A lone tryptophan, set in a loop, is the only aromatic residue in this binding site, which otherwise consists largely of helix surface dotted with glycines. The target is a two-domain glycosyltransferase from Gammaproteobacteria, and the sequence used here may be just one domain of it. The binder is a nanobody, numbered sequentially along its chain. All structures and effects on binding are computed estimates, and none has been tested by experiment.

Target: MSNRLSVVMIAKNAADLLPDCLGSVSWADEIIVLDSGSTDNTVELARGLGAQVYTHTDWRGYGIQRQRAQDYATGDWVFDDRYR

Starting nanobody: QVQLQESGGGLVQPGGSLRLSCAASGSISSDYSMGWYRQTPGNQRELVATIFSGGLPVYADSLKGRFTISRENAENTVYLQMNSLKPEDTAIYYCKYIEPGYDRPPKGYWGQGTQVTVSS

Predicted structure:
Amino acid sequence: MSNRLSVVMIAKNAADLLPDCLGSVSWADEIIVLDSGSTDNTVELARGLGAQVYTHTDWRGYGIQRQRAQDYATGDWVFDDRYR
Amino acid sequence: QVQLQESGGGLVQPGGSLRLSCAASGSISSDYSMGWYRQTPGNQRELVATIFSGGLPVYADSLKGRFTISRENAENTVYLQMNSLKPEDTAIYYCKYIEPGYDRPPKGYWGQGTQVTVSS
């Protein structure tokens, strides 16, 4: 029996930050990035670093966006990786 | 399935250089990234550098200037040139191959790792 770990993260226009941020969670069984409407190459970069990306542009606060990201996670444990 | 073969690690003096290589074989996608992560004891694996199949290199901020990632023309082999090595670069270096997820989950494959030791 294995415990799968999901890392979830919200992002907008984070291309400069993603290599370090996502590069440090490569150990996770699943990486979810919730994109809040990026206009740079955030989405492409996140996918190439191993994330599954979902987009929700109707911003209603950090708590709601984090819950949306967590709702996509399929792991037994969910780690919410907070950055801006 | 994708298999990864790493080589080029070893023991080197501070200020020295090493060149790591990673060759991918099997069912290779036309859209992938491949690169290097490193791990010291008690720490998580961290990105060193990766390169997309289109040729875009991506580096961790802390390593810029000393390390260069490149790919061979055959496109299934990547190299990490490591110059001006320091003792803090001592780690196990892992090759990783990633197929991006669009309509389905991404797939990742790890190499077995190669030890790099920088010591006088």
């Amino acid at each position: 029996m294995s415990n799968r770990l999901s890392v979830v993260m919200i992002a907008k226009n984070a291309a400069d930050l993603l290599p370090d941020c996502l590069g440090s969670v490569s150990w996770a069984d699943e990486i979810i990035v919730l994109d809040s409407g990026s206009t740079d190459n955030t989405v492409e970069l996140a996918r190439g670093l191993g994330a599954q990306v979902y987009t929700h542009t109707d911003w209603r606060g950090y708590g709601i966006q984090r819950q949306r990201a967590q709702d996509y996670a399929t792991g037994d444990w969910v780690f919410d990786d907070r950055y801006r | 399935q994708v298999q990864l073969q790493e080589s080029g690690g070893g023991l080197v003096q501070p200020g020295g250089s090493l060149r790591l290589s990673c060759a991918a074989s099997g069912s290779i996608s036309s859209d992938y990234s491949m690169g290097w992560y490193r791990q010291t004891p008690g720490n998580q694996r961290e990105l060193v550098a990766t390169i997309f199949s289109g040729g875009l290199p991506v580096y961790a901020d802390s390593l810029k200037g000393r390390f260069t990632i490149s790919r061979e023309n055959a496109e299934n082999t990547v190299y990490l040139q490591m110059n001006s090595l320091k003792p803090e670069d001592t780690a196990i270096y892992y090759c990783k191959y990633i197929e991006p997820g669009y309509d389905r989950p991404p797939k990742g494959y790890w190499g077995q790792g190669t030890q790099v030791t920088v010591s006088s």

At the start, the nanobody's framework residue Gln44 lies against that tryptophan, Trp27, while its Tyr37, Leu47 and Trp110 cover target Pro19, Gly23 and Ser26 between them. Its three variable loops, CDR1, CDR2 and CDR3, gather around the target's stretch from Leu45 to Gln52. Each design is made from the running best and compared with it, and changes always refer to the nanobody.

The first design combines Phe52Tyr in CDR2 with Ile98Tyr and Arg104His in CDR3. Phe52 rests on target Leu45 and Gly48, Ile98 rests on Leu49 and Gly50, and Arg104 grazes Gln52. The calculation strongly disfavors the combination. No reliable binding arrangement emerges. Added bulk and polarity at two nonpolar contacts may be responsible, but the effects cannot be separated.

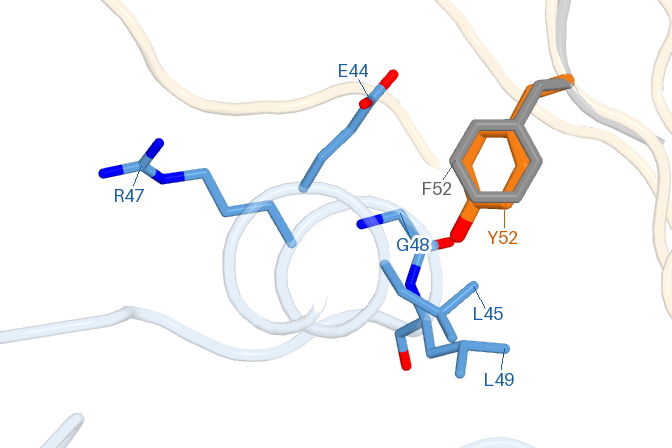
Phe52Tyr, laid onto the earlier pose near target Leu45 and Gly48, with the old side chain gray, the new one orange and target residues blue. Each close-up shows one of several predicted models, with close polar atoms joined by dashes; the description keeps to bonds found in a majority of the models.

Next come Tyr59Ile in CDR2 and Lys96Ser and Arg104Thr in CDR3, replacing residues that only brush target Pro19, Ser26 and Gln52, respectively. This design ranks lower. Ile59 and Ser96 make no lasting contact, and Thr104 still brushes Gln52. Elsewhere, nanobody Val58 leaves target Leu45, and Asp61 loses its backbone hydrogen bond to target Asp20. Residues at the fringe may therefore help position those that do the binding.

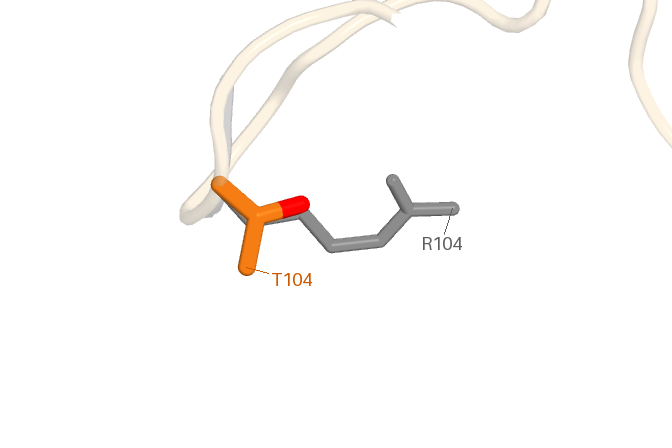
Arg104Thr, with no target residue close enough to be drawn.

Pro100Tyr, made alone, replaces a CDR3 proline that sits against target Arg47. It is expected to hurt binding greatly. The model finds no convincing placement for the nanobody. The large ring may not fit here, or it may bend the loop away from the helix.

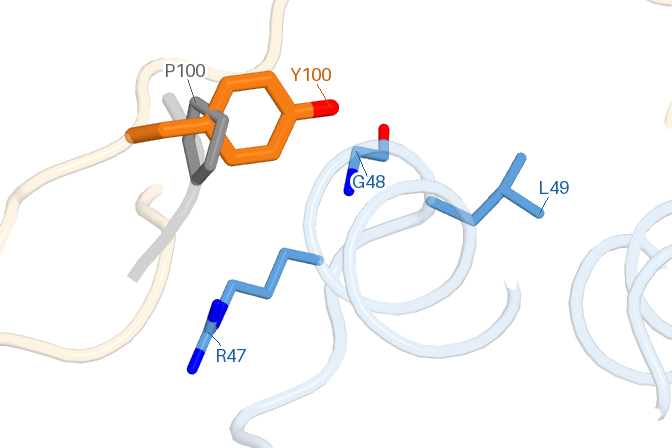
Pro100Tyr, laid onto the earlier pose beside target Arg47, Gly48 and Leu49.

Another design pairs Pro100Ile, at the same Arg47 contact, with Lys96Arg and Arg104Lys, whose original residues skim target Ser26 and Gln52. It is favored by the calculation, and all three changes enter the running best. Ile100 reaches target Gly48 as well as Arg47, and nanobody Pro106 gains a contact with Ala51. The two exchanged residues keep their positive charge and light contacts. Closer packing by isoleucine is a plausible explanation, although its contribution is not isolated.

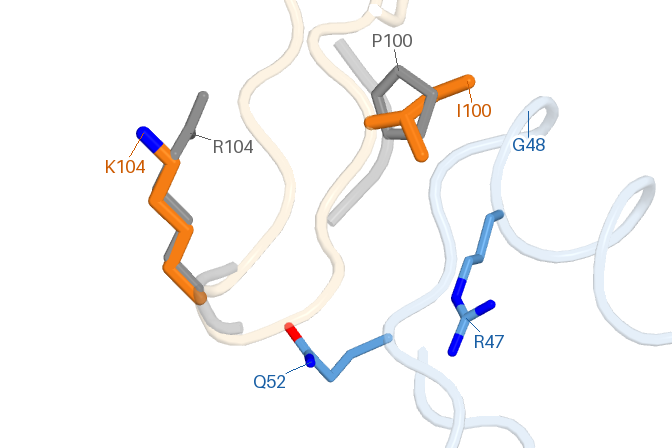
Pro100Ile and Arg104Lys with target Arg47, Gly48 and Gln52.

Ile98Leu, Gly101Leu and Tyr102Asp all fall in CDR3. Ile98 covers target Leu49 and Gly50, Gly101 just meets Arg47, and Tyr102 lies against Arg47 while forming a backbone hydrogen bond to Gln52. Together the changes are expected to hurt. Leu98 adds a contact with Gly48 and Asp102 forms a salt bridge with Arg47, but Leu101 has no stable partner, and both position 102 and nanobody Pro106 lose hold of Gln52. An exposed salt bridge competes with water and may not repay the lost packing.

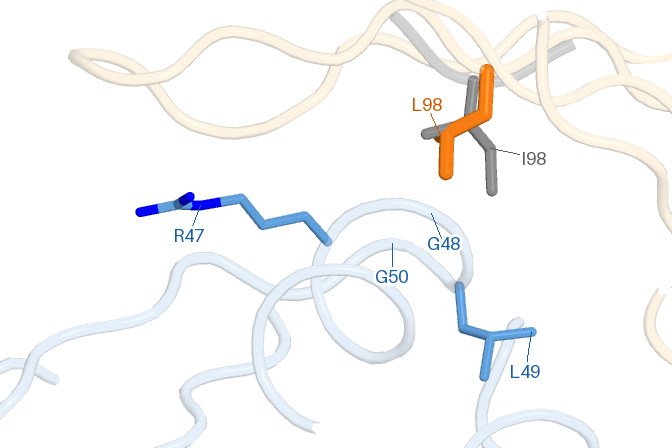
Ile98Leu with target Arg47, Gly48, Leu49 and Gly50.

Arg96Ile replaces the residue skimming target Ser26, while Tyr102Phe removes the hydroxyl from the ring on Arg47. The pair ranks far lower. Phe102 keeps the backbone bond to target Gln52 but no longer packs against Arg47, and Ile96 makes no consistent contact. Framework Leu47 also loses its backbone hydrogen bond to target Gly23, suggesting a disturbance that spreads beyond CDR3.

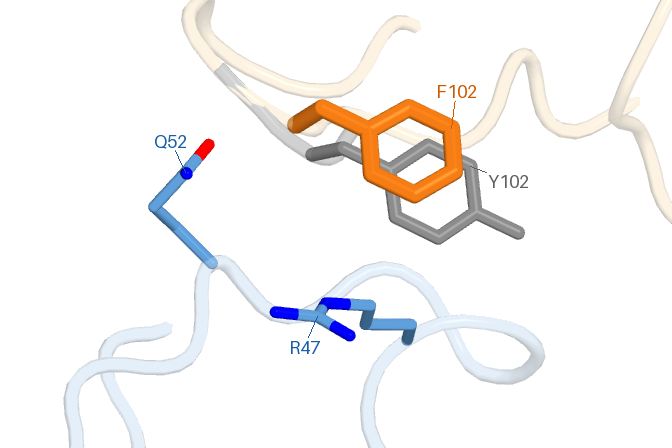
Tyr102Phe with target Arg47 and Gln52.

Tyr102Phe appears again, now with Phe52Trp and Ile98Phe. In the running best, Tyr102 meets target Arg47 and Gln52, Phe52 spans Glu44, Leu45 and Gly48, and Ile98 covers Leu49 and Gly50. The result is strongly disfavored by the calculation. No dependable model of the complex results. Larger rings at 52 and 98 may crowd the end of the target helix, though the change at 102 could contribute.

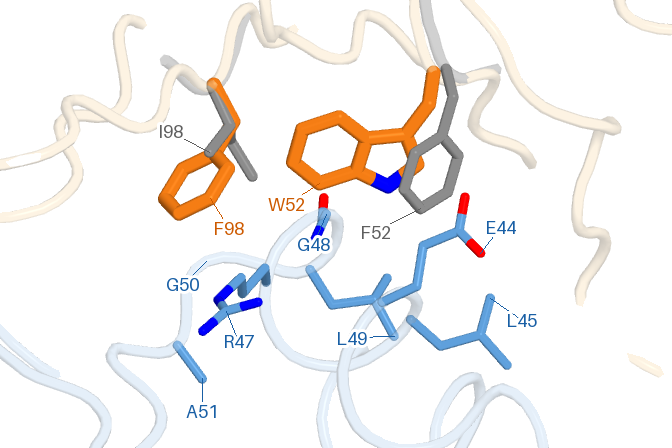
Phe52Trp and Ile98Phe, laid onto the earlier pose around target Leu45, Gly48, Leu49 and Gly50.

Ile98Val shortens the side chain on target Leu49 and Gly50, and Pro106Asn replaces a CDR3 proline lying along Gly50, Ala51 and Gln52. These changes are expected to hurt considerably. The nanobody's position becomes uncertain. Both remove nonpolar surface near Gly50, and losing proline may also loosen the loop.

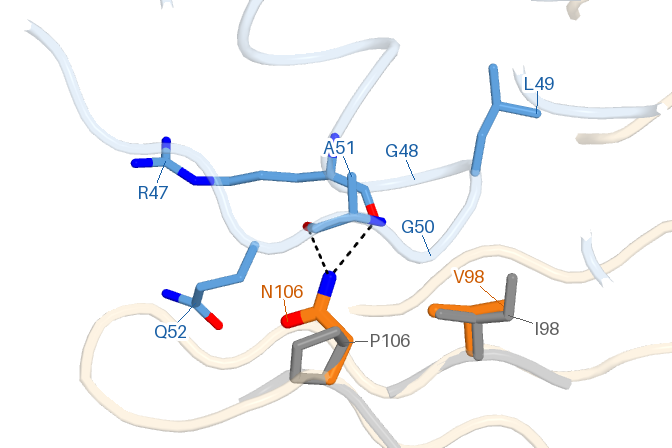
Pro106Asn and Ile98Val beside the target stretch from Arg47 to Gln52.

The following design carries Phe52Gln, Ile98Tyr and Tyr102Thr, altering the residues that cover target Glu44, Leu45 and Gly48, then Leu49 and Gly50, then Arg47 and Gln52. It ranks much lower. Again the complex cannot be modeled with confidence. Removing two rings while enlarging position 98 probably spoils the fit, but no single change can be blamed.

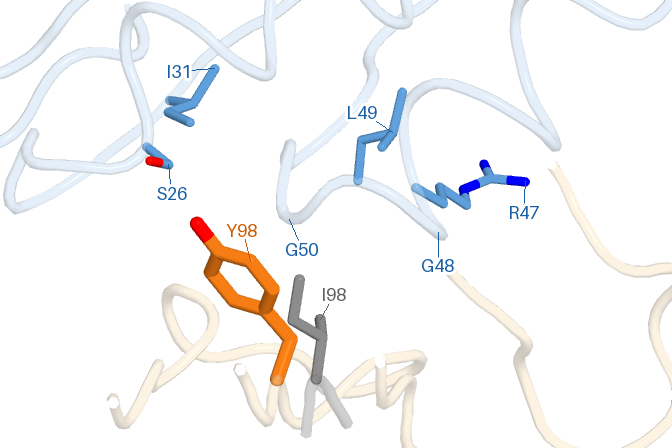
Ile98Tyr with nearby target residues, including Ile31, Leu49 and Gly50.

Pro106Asn is then made on its own, at the contact with target Gly50, Ala51 and Gln52. The calculation disfavors it by a wide margin. Asn106 only grazes the residues that proline lay against. Proline offers a compact nonpolar ring and restrains the backbone, and either property could matter. This change may also account for much of the loss when it accompanied Ile98Val.

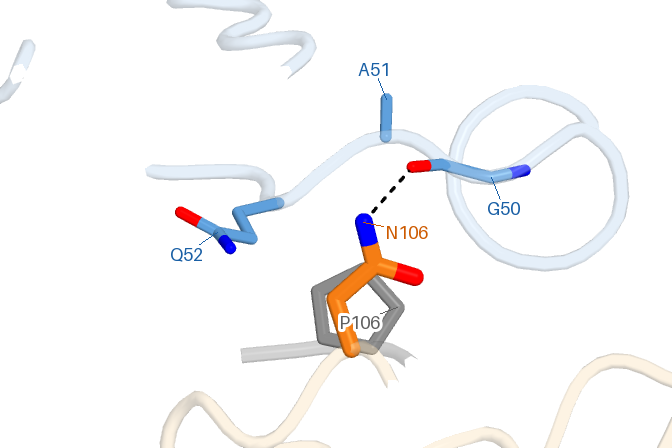
Pro106Asn with target Gly50, Ala51 and Gln52.

In CDR1, Ser33Thr adds a methyl group to a serine that touches target Gly48 and hydrogen bonds to its backbone. The change is expected to help and joins the running best. Thr33 keeps both interactions, so the contacts alone do not explain the gain. The methyl may fill a little space or steady the hydroxyl in its bonding position.

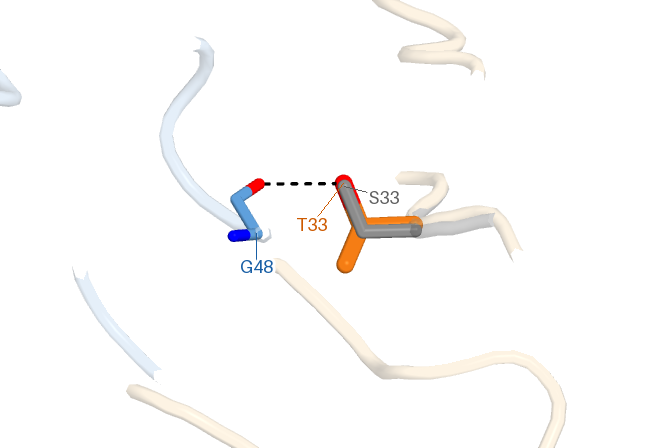
Ser33Thr with target Gly48.

Arg96Thr and Ile100Leu alter the light contact with target Ser26 and the packing against Arg47 and Gly48. This design falls far lower in the ranking. Thr96 has no regular partner, and Leu100 hardly reaches Arg47 or Gly48. Nanobody Tyr102 loses its bond to target Gln52, while framework Leu47 trades packing on Gly23 for Leu49. Leucine branches farther from the backbone than isoleucine and may fit less snugly, though losing the arginine could matter as much.

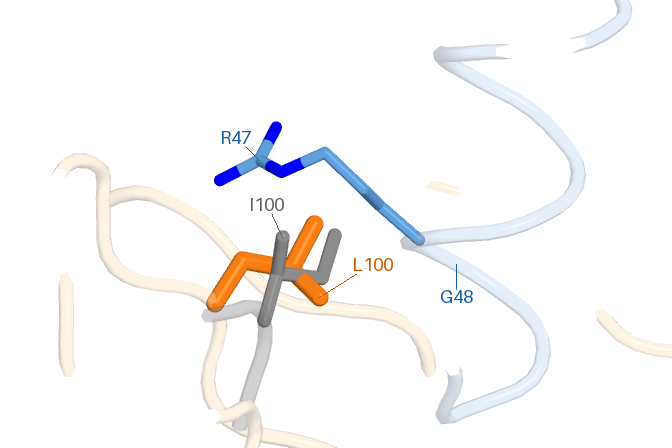
Ile100Leu with target Arg47 and Gly48.

Arg96Thr is next combined with Val58Phe and Tyr102Thr. Arg96 skims target Ser26, Val58 in CDR2 sits on Pro19, and Tyr102 engages Arg47 and Gln52. The combination is expected to hurt badly. Phe58 moves to target Asn41 and Leu45, Thr96 makes no lasting contact, and Thr102 retains only faint ones. Nanobody Leu47 and Thr50 gain contacts with target Leu49, and Ile98 with Gly48, but these apparently do not make up for the losses.

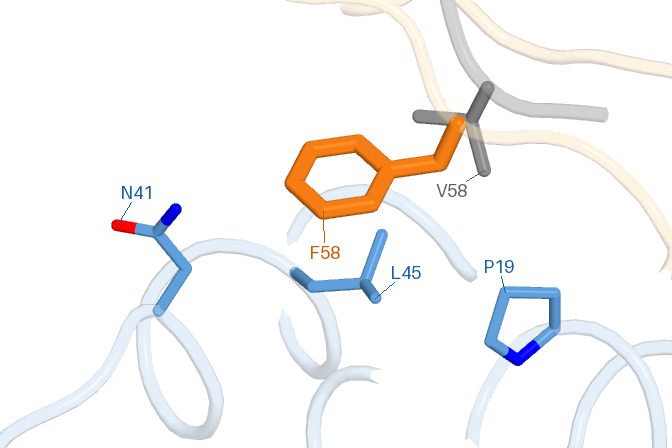
Val58Phe with target Pro19, Asn41 and Leu45.

Leu56Asn in CDR2 and Gly108Tyr in CDR3 replace two residues with no consistent target contact. The design ranks higher, and both changes pass into the running best. Tyr108 lies against target Gly50 and hydrogen bonds to its backbone, while Asn56 just reaches Glu44. In exchange, nanobody Pro106 leaves Gly50 and Ala51, and Tyr102 gives up its bond to Gln52. Glycine's exposed backbone suits a flat ring with a hydroxyl, making tyrosine the likelier source of the gain, although neither change is tested alone.

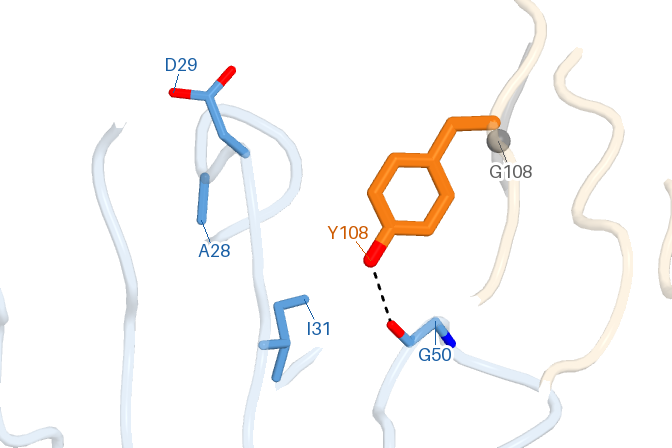
Gly108Tyr with target Ala28, Asp29, Ile31 and Gly50.

Arg96Glu and Gly101Asp introduce negative charges where the old residues lightly touch target Ser26 and, for the glycine, Arg47 and Ala51. The calculation weighs heavily against them. No trustworthy pose is found. Reversing the charge at 96 may unsettle the nanobody's own surface, or the loop may need glycine's flexibility at 101.

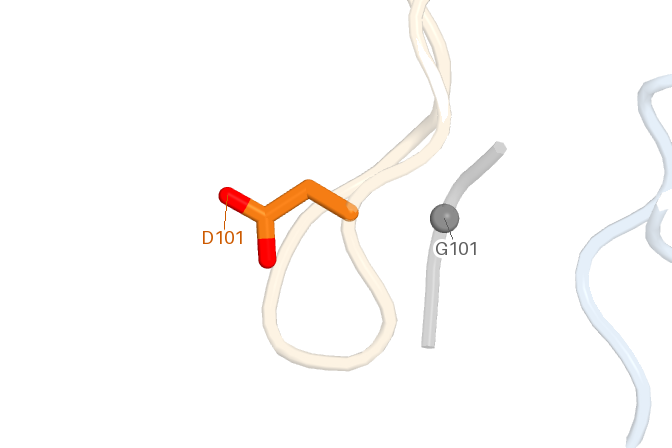
Gly101Asp, with no target residue near enough to be drawn.

Ile98Arg, Tyr102Asp and Tyr108Asn replace the side chains on target Leu49 and Gly50, on Arg47, and on the Gly50 backbone, respectively. The design ranks far below the running best. The nanobody adopts a different pose, with Arg98 bonding to target Gln67, Gln70 and Asp71, Asn108 bonding to Gly75 and Asp76, and Asp102 left unpaired. These new polar contacts probably reflect the loss of the original fit.

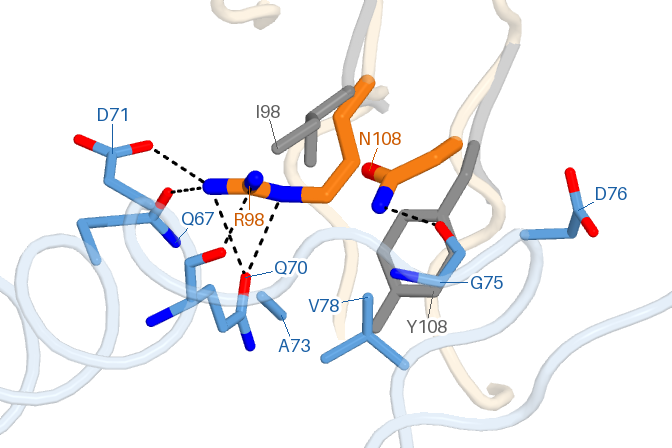
Tyr108Asn and Ile98Arg, with the old binder laid onto the new pose near target Gln67, Gln70, Asp71, Gly75 and Asp76.

Thr33Val puts a methyl in place of the hydroxyl of the threonine that packs against target Gly48 and bonds to its backbone. It is expected to hurt severely. Val33 still touches Gly48, but the hydrogen bond is gone, and nanobody Ile100 loses its contact with that glycine. Since valine and threonine are nearly the same shape, the comparison points to the hydroxyl, which serine also supplies.

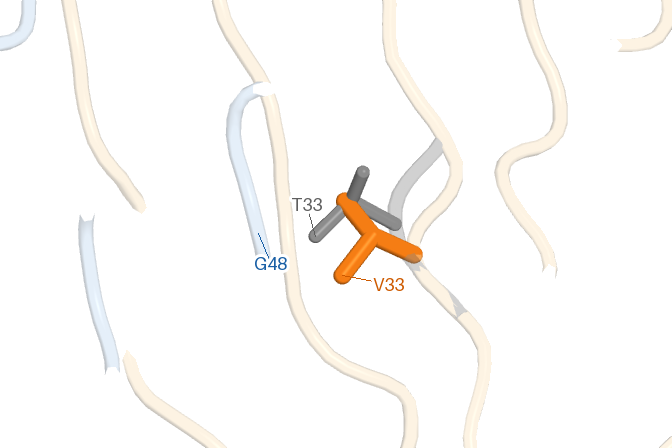
Thr33Val with target Gly48.

The best design overall carries Ser33Thr, Leu56Asn, Lys96Arg, Pro100Ile, Arg104Lys and Gly108Tyr. It ranks far higher than the starting nanobody, and its interface is predicted with confidence.

Final nanobody: QVQLQESGGGLVQPGGSLRLSCAASGSISSDYTMGWYRQTPGNQRELVATIFSGGNPVYADSLKGRFTISRENAENTVYLQMNSLKPEDTAIYYCRYIEIGYDKPPKYYWGQGTQVTVSS

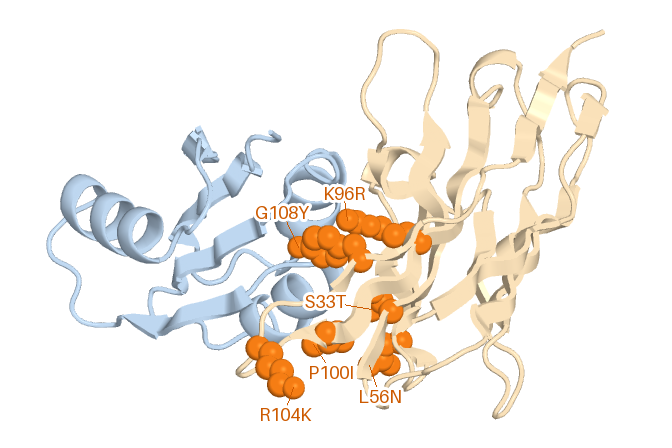
The final complex, with the target pale blue, the nanobody pale orange and the side chains that differ from the start as orange spheres.

Against this target, the predictions favor close packing around Gly48 and Gly50, with hydrogen bonds to their backbones. The clearest preference is for a small hydroxyl-bearing residue at nanobody position 33, ideally threonine. Tyr108 offers a ring and a hydrogen bond to target Gly50. Proline is preferred over asparagine at 106, and isoleucine suits 100, where tyrosine is strongly disfavored. Designs also fare best with the nonpolar Phe52 and Ile98 on target Leu45 and Leu49, the Tyr102 ring on Arg47, and a long positive side chain at 96, though this evidence comes from combined changes.

The rest of the modeled interface rests on nanobody Val58 and the unaltered framework residues Tyr37, Gln44, Leu47, Asp61 and Trp110, which together hold the target's surface from Pro19 to Trp27. The predictions discourage enlarging side chains that already fit, removing the hydroxyl at 33, and trading established packing for charged or polar groups in CDR3.